# Shaping a nanobody against a helical face of a peptidase M48 protein

The surface this nanobody covers is a largely helical patch on a peptidase M48 domain-containing protein from Burkholderiaceae. Small and hydrophobic residues lie along its helices, with charged side chains nearby. Every structure and outcome here is computed, and nothing has been measured at the bench.

Target sequence: MKNFFARATPWHTVQTGDLMGHLTSSEQAAVIAHERGHLAHWHAEKRLMWFLTLAVFWNWHGFLKMCERQELEADGYAISCGHGRGLRMFLIKHGSRRKHLGYPCLHKRLEALDVR

Starting nanobody: QVQLQESGGGLVQAGGSLRLSCTTSGFTSDNYPISWFRQAPGEEREFVGAIVAGNGYTDYADSVKGRFTISRDNAKNTFYLQMNSLKTEDTAVYYCAALYFDYGRYYGPYYRLYWGQGTQVTVSS

In silico complex, binder last:
Amino acid sequence: MKNFFARATPWHTVQTGDLMGHLTSSEQAAVIAHERGHLAHWHAEKRLMWFLTLAVFWNWHGFLKMCERQELEADGYAISCGHGRGLRMFLIKHGSRRKHLGYPCLHKRLEALDVR
Amino acid sequence: QVQLQESGGGLVQAGGSLRLSCTTSGFTSDNYPISWFRQAPGEEREFVGAIVAGNGYTDYADSVKGRFTISRDNAKNTFYLQMNSLKTEDTAVYYCAALYFDYGRYYGPYYRLYWGQGTQVTVSS
């Protein structure tokens, strides 16, 4: 059982989870496009470089800021693929209201996704 | 400041090939996605494909996968859509779009999607 919507894998693919069945087609496409944005911008590889160079230990807050920017970059990729509205609807329905380390707050993401 | 201009559209017979160009200006970074969309009369604008300029990553809609290729000429800030094995259903106005992303605000980033004016592609049988 895969209790998640979607995630980017180390093999440069997008894996879907069982929760995708709860989404509309538009929302599904948007979540997949967001995860493809992580692949398109090599986010996992950039995070790995911070660990290999030990930068994460010197500048933990900088690492968290980079992770936040990477999430916003993935949202932007979804917009550039035509899935901004679907992603916005997904976040309205399923977005976490709690602040998580390395993630922009829900309000920031929703405001950025209100693009004409 | 950001400007996009498409060119290279025209009339082509089914099975033929055509290359569209999108010339960009006003960008300060190569990390923004450039995407291609198309719109047939009476239909909504449809995603065709995208490239992340700085690293060359490409992505395509299923309807064009294997037939269309997106590439970049870094020296000229020009992006290409190479269309092969064209079909009559590919007839549309083709647009390029660029995502601009402003990091410098207190309340968070702002996305702006800039569009070209479009170039007509007509595929005859």

Numbering runs sequentially along each chain rather than by an antibody scheme. Of the nanobody's binding loops, CDR1 meets target Y77 and S80, CDR2 covers the stretch from R36 to W42, and CDR3 lies across R69, L72, G76, I79, K108 and A112. Each trial modifies the current lead, the best design so far, and is judged against it.

## CDR2 beside target R36

Trial 1 makes the substitution Y57E, and what it produces is far weaker predicted binding. In CDR2, Y57 hydrogen-bonds to target R36 and rests against A40, whereas the variant cannot be placed reliably on the target. Glutamate might seem a natural partner for arginine, but its charge apparently cannot replace what the aromatic side chain supplies.

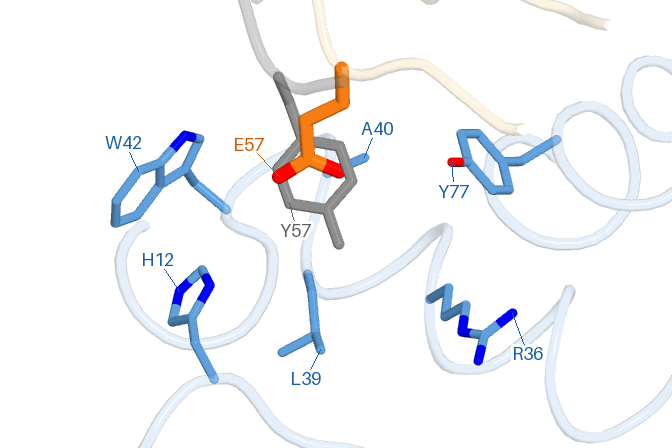
Y57E, with the old side chain in gray, the new one in orange, and target residues including R36, A40 and W42 in blue. Dashes in these pictures mark polar contacts in a single prediction; some don't hold up in repeat predictions, and the text doesn't count them.

## CDR3 across the helices

If the binder undergoes Y103D and P109Y, as in trial 2, its complex is predicted to form more readily. Y103 lies against target R69, and aspartate keeps that contact while adding a salt bridge. Y109 gives up proline's contacts with target L72 and K108 and finds no lasting partner. The charge pair may explain the gain, though neither substitution is isolated. Both pass into the current lead.

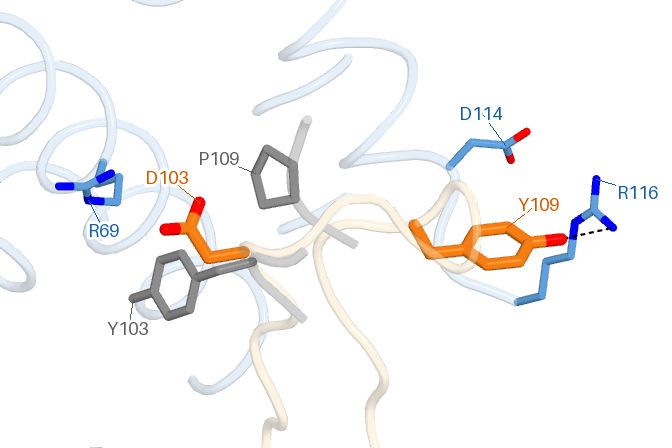
P109Y and Y103D with target R69, D114 and R116, the old binder laid onto the new pose.

With Y111V in trial 3, the binder is expected to bind far more loosely. Y111 hydrogen-bonds to the backbone of target L72 and nestles among L72, D75, G76, I79, A112 and V115. Valine reaches only I79, and a new contact between binder F101 and target E73 does not compensate. The site seems to need tyrosine's reach, and perhaps its hydroxyl.

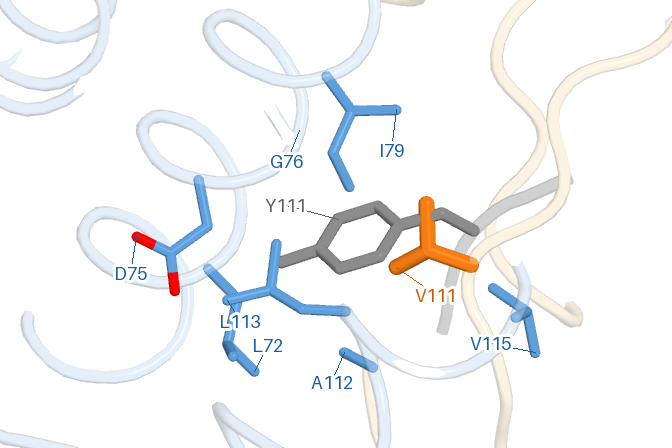
Y111V among target L72, D75, G76, I79, A112 and V115.

Against the current lead, L99I in trial 4 likely loses by a wide margin in modelled binding. Binder L99 sits against target G76 and I79, and isoleucine keeps both while adding S80. The contacts do not explain the loss, although branching closer to the backbone may fit this position poorly.

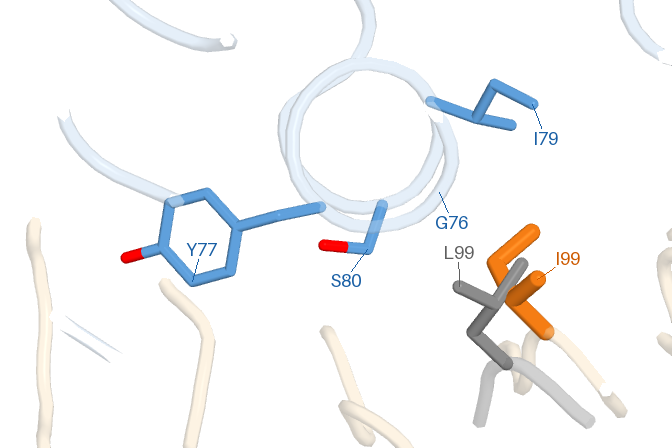
L99I beside target G76, Y77, I79 and S80.

With R105F present in trial 5, the binder's predicted hold on the target stays about the same. Neither side chain makes a lasting target contact from this part of CDR3, which probably explains why such different chemistry matters so little. The current lead keeps R105.

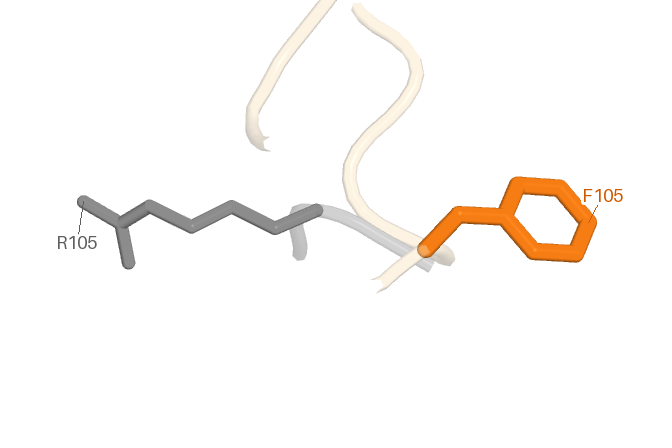
R105F, with the old binder laid onto the new pose and no target residue close enough to draw.

## Contacts shared among the loops

The binder bearing V52N, N55G, D103Y and Y109G, in trial 6, is predicted to stick far worse than the current lead. In the lead, V52 touches target H41 and Y77, N55 touches W42 and hydrogen-bonds to the A40 backbone, and D103 pairs with R69. Y109 has no stable partner. The variant has no dependable placement, so its contacts are unknown. Lost hydrophobic contact and loops loosened by glycine are both plausible causes.

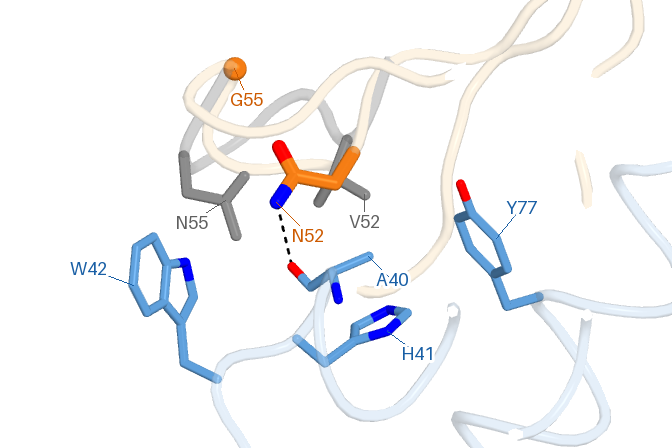
V52N and N55G near target A40, H41, W42 and Y77.

Trial 7 combines P33A, D59F, L99H and Y110D, which produce far weaker computed binding. Beforehand, binder D59 forms a salt bridge with target R36 and a hydrogen bond with Y77, neither of which phenylalanine can supply. P33 meets target Y77 and S80, L99 meets G76 and I79, and Y110 grazes A112. The new complex is too uncertain to read, and no single substitution can be blamed.

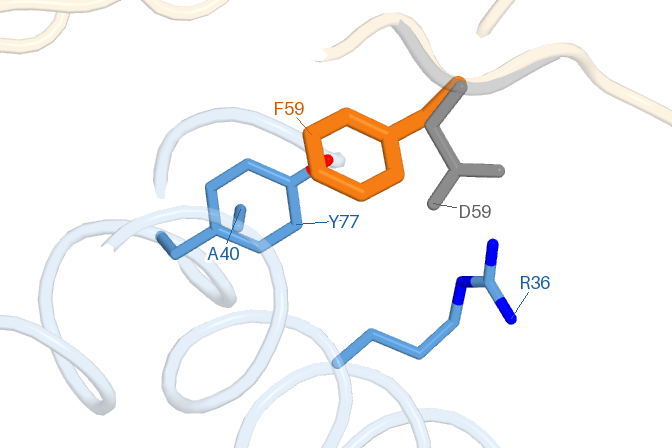
D59F with target R36, A40 and Y77, the variant laid onto the earlier design's pose.

If the binder takes on D103E and Y111T in trial 8, the complex is expected to form less readily. Glutamate preserves the charge at 103 yet loses the salt bridge to target R69, so even a conservative exchange can break a contact. Threonine gives up the broad seat and hydrogen bond of Y111 and only brushes target V115. Either loss could contribute.

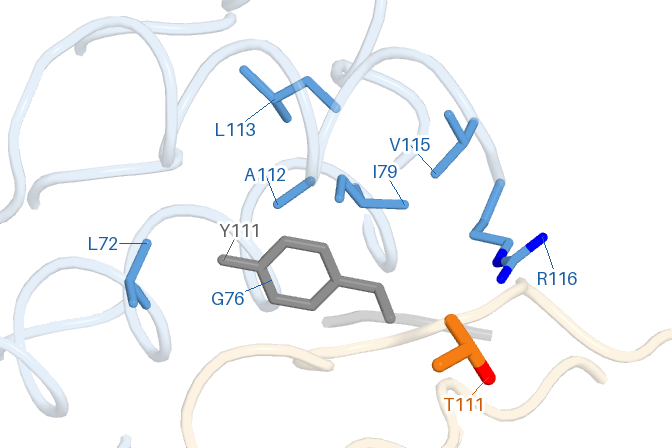
Y111T near target L72, G76, I79, A112 and V115.

Once P33E, Y109R, Y110F and Y111A are introduced in trial 9, the modelled binder binds far more loosely. No trustworthy arrangement of the complex emerges. Alanine removes the ring that lies among target L72, I79 and A112, while glutamate puts a charge where P33 meets target Y77 and S80. Binder positions 109 and 110 have little contact to lose, making them less obvious suspects, but the effects cannot be separated.

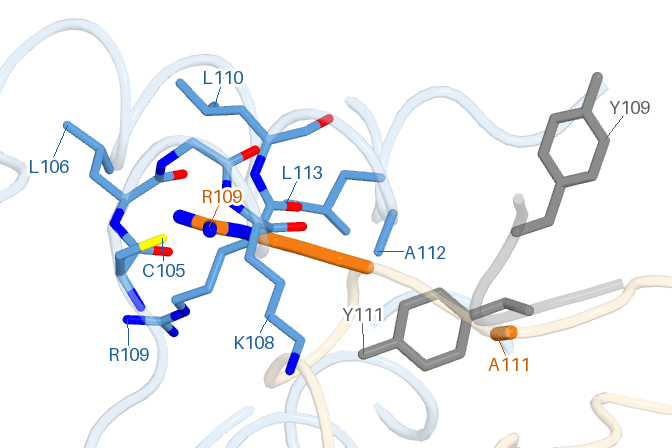
Y111A and Y109R with target residues including K108, A112 and L113, the variant laid onto the earlier design's pose.

## CDR1 and the flanks of CDR3

In trial 10, P33L likely loses to the current lead on predicted binding. Leucine touches target Y77 and S80 just as proline does. Elsewhere, binder L99 gains target S80 and binder N55 loses W42. The larger side chain may nudge the neighbouring loops, but its own contacts offer no explanation.

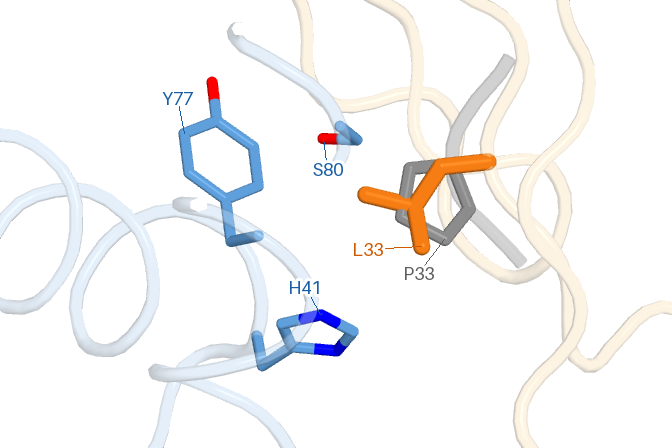
P33L beside target H41, Y77 and S80.

Provided P33I, D103Y, G104D and Y110P are present together, as in trial 11, the binder's hold is predicted to tighten. I33 retains target Y77 and S80. Y103 gives up the salt bridge but still lies against target R69, and it touches and hydrogen-bonds to E73. P110 settles against target A112, which tyrosine only grazed, while position 104 remains without a stable partner.

Binder F101 also gains target E73 and Y109 gains A112, although N55 loses W42. Proline restricts the backbone and may help seat CDR3, but the credit belongs to the set. All four substitutions enter the current lead.

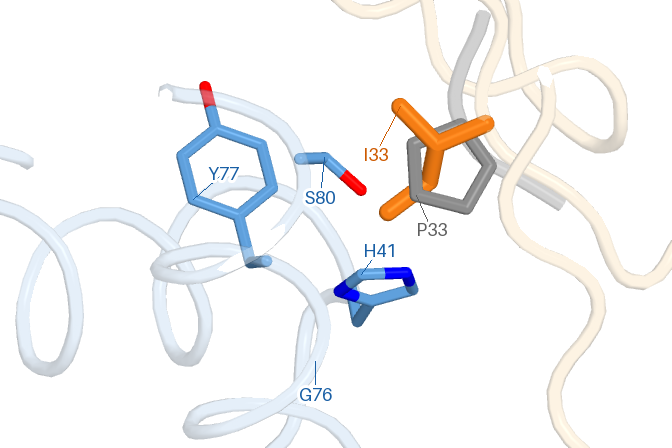
P33I beside target H41, G76, Y77 and S80.

The binder bearing Y109R, in trial 12, is expected to stick better than the current lead. Tyrosine's contact with target A112 gives way to a hydrogen bond from arginine to the D114 backbone. Binder Y107 also gains target K108, and Y111 gains V115. These additions apparently outweigh any repulsion from nearby target R116, and R109 is carried forward. The same substitution appears in trial 9, which shows how little a combined result says about each member.

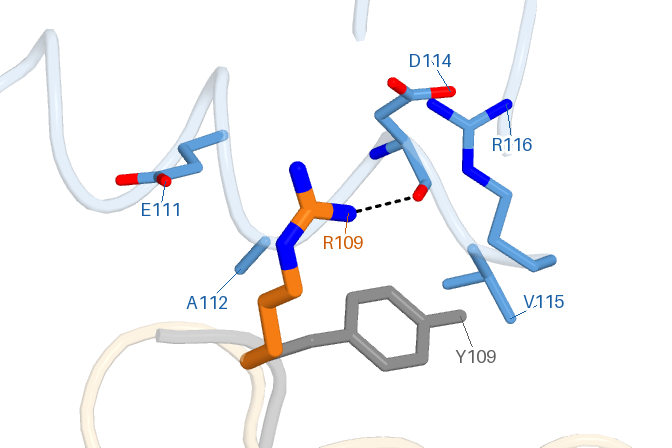
Y109R with target E111, A112, D114, V115 and R116.

What Y107R produces in trial 13 is essentially unaltered predicted binding. Binder Y107 leans on target K108, whereas arginine finds no lasting contact. That interaction therefore seems to contribute little, and the current lead stays as it is.

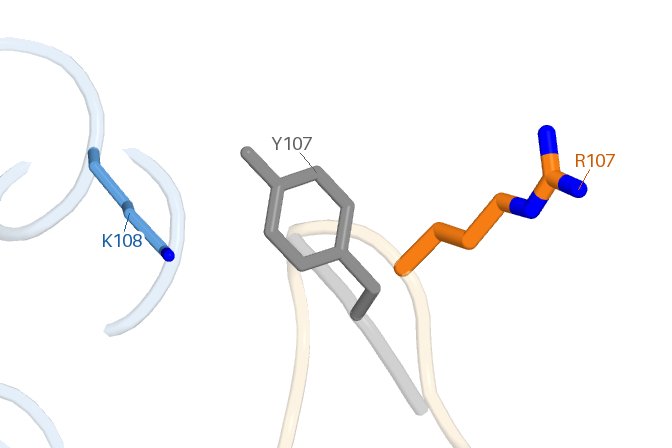
Y107R near target K108.

## Around target A40 and the R69 to S80 helix

If the binder undergoes Y57V and Y103M in trial 14, its modelled complex forms less readily. In the current lead, Y57 rests on target A40, a contact valine preserves. Y103 by now lies against target R69, L72 and K108 and hydrogen-bonds to K108, while methionine keeps only R69. Losing that ring and hydroxyl is a plausible cause, though Y57V may share responsibility.

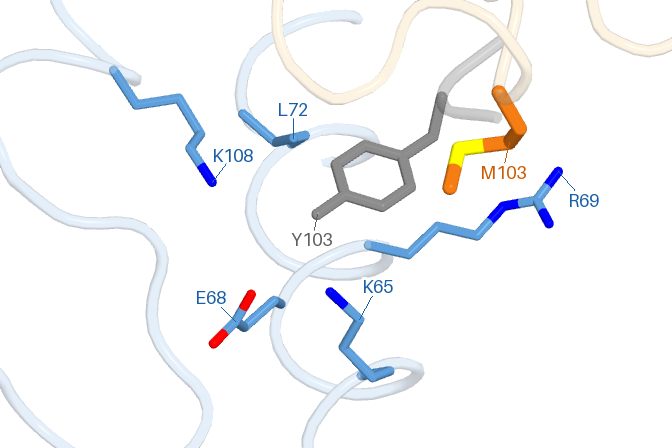
Y103M with target K65, E68, R69, L72 and K108.

With V52K, L99F, G108L and Y111W in trial 15, the binder is predicted to bind far more loosely. K52 keeps target H41 but loses Y77, F99 loses G76, and L108 lacks glycine's faint contacts with E111 and A112. W111 covers much of tyrosine's site but neither touches nor hydrogen-bonds to target L72.

Binder Y57 gains target R36, L39 and Y77, yet binder F37, F101 and P110 part from target C81, L72 and A112 respectively. Every replacement is larger than the original, so crowding may shift the whole interface.

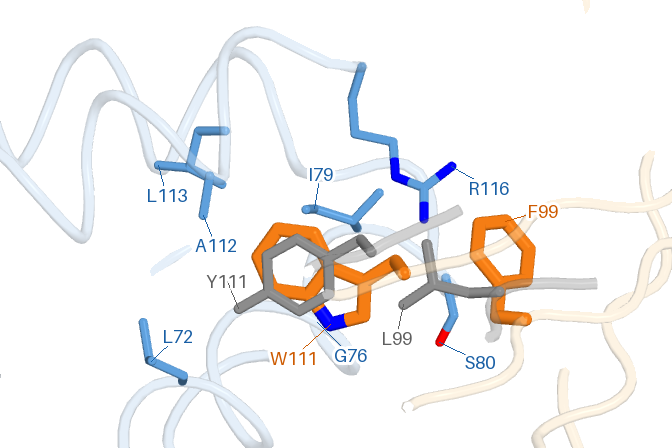
Y111W and L99F near target L72, G76, I79, S80 and A112.

Against the current lead, S35T with D59E in trial 16 likely loses heavily on computed binding. Binder S35 hydrogen-bonds to the backbone of target S80, and D59 engages R36 and Y77. Each replacement keeps its functional group and adds just one carbon, yet the variant cannot be positioned with confidence. At least one of these polar sites probably depends on exact geometry.

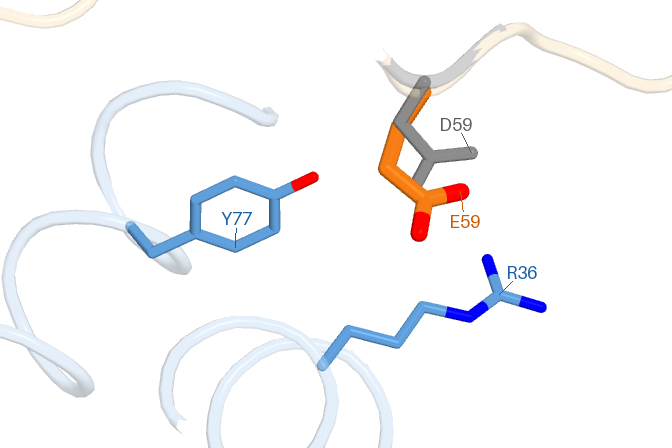
D59E with target R36 and Y77, the variant laid onto the earlier design's pose.

With L99S present in trial 17, the binder's hold is expected to loosen. Leucine now spans target G76, I79 and S80, but serine reaches only S80. Binder F101 also loses target R69 and E73, and Y107 loses K108, although Y57 picks up L39 and W42. A small polar side chain presumably covers this nonpolar spot poorly, and the L99I result suggests that shape matters too.

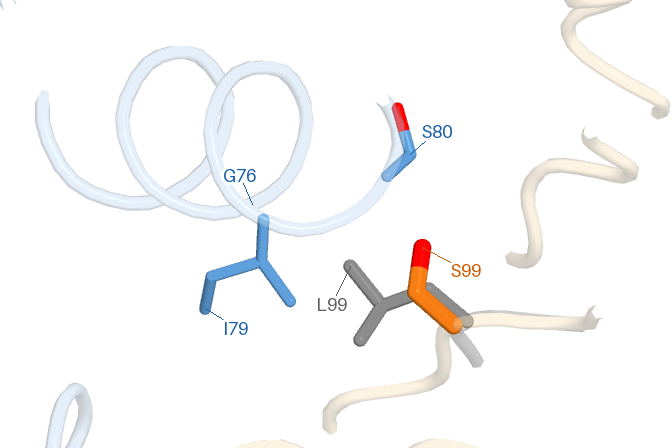
L99S beside target G76, I79 and S80.

## The charged edges at target R69 and R116

The binder bearing N31D and R109D, in trial 18, is predicted to stick worse than the current lead. In CDR1, N31 only skims target E73, whereas D31 forms a salt bridge with R69. D109 trades the hydrogen bond to target D114 for a salt bridge with R116, and the backbone of binder Y111 hydrogen-bonds to R116 as well.

However, binder Y107 loses target K108, and binder Y111 and L113 both lose V115. Charged groups must shed water to pair up, so the new bridges may not repay the lost packing.

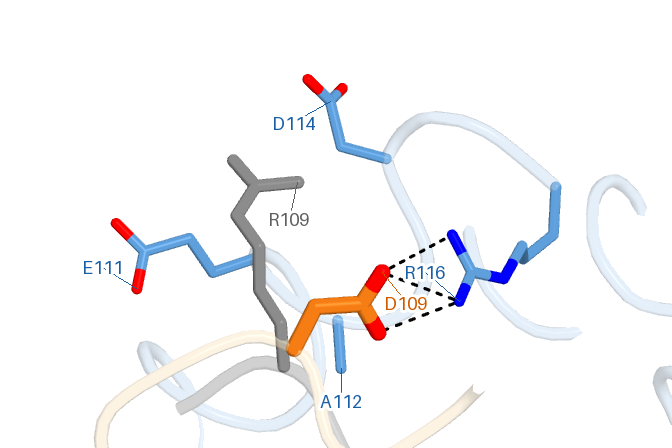
R109D with target E111, A112, D114 and R116.

## The interface as a whole

The best design overall is the lead from trial 12, with far better predicted binding than the start and a confidently modelled interface. It differs from the start by P33I, G104D, P109R and Y110P, position 103 having returned to tyrosine.

Final nanobody: QVQLQESGGGLVQAGGSLRLSCTTSGFTSDNYIISWFRQAPGEEREFVGAIVAGNGYTDYADSVKGRFTISRDNAKNTFYLQMNSLKTEDTAVYYCAALYFDYDRYYGRPYRLYWGQGTQVTVSS

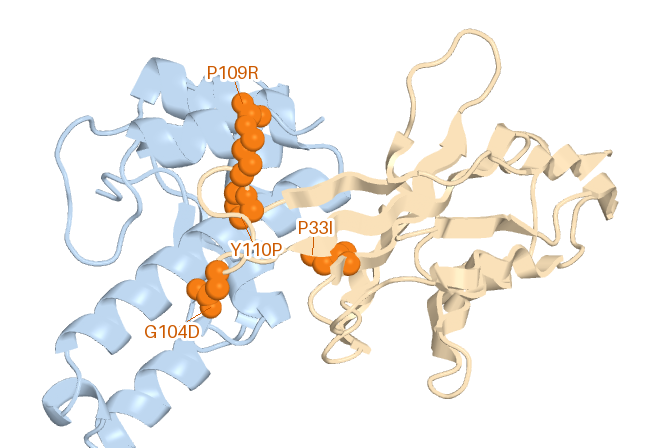
The whole final complex, with the target in pale blue, the binder in pale orange and the side chains that differ from the start as orange spheres.

The predictions favor a binder that closely covers the target surface around L72, G76, I79 and A112. That means leucine at binder position 99 and tyrosine at 111, where broad contact comes with a hydrogen bond to the target backbone. In CDR2 they favor tyrosine over glutamate at 57. Combined substitutions also support, less directly, keeping the short polar S35 and D59 and the compact hydrophobic V52. Framework F37 and F47 rest against target C81 but are untested.

Toward the edges, the predictions favor arginine at binder position 109, reaching the backbone of target D114. Binder I33, Y103, D104 and P110 are supported as a group, while 105 and 107 tolerate the replacements tried. The changes to avoid are shrinking Y111, reshaping or shortening L99, placing leucine at 33, enlarging several interface side chains at once, and adding salt bridges at the expense of existing packing.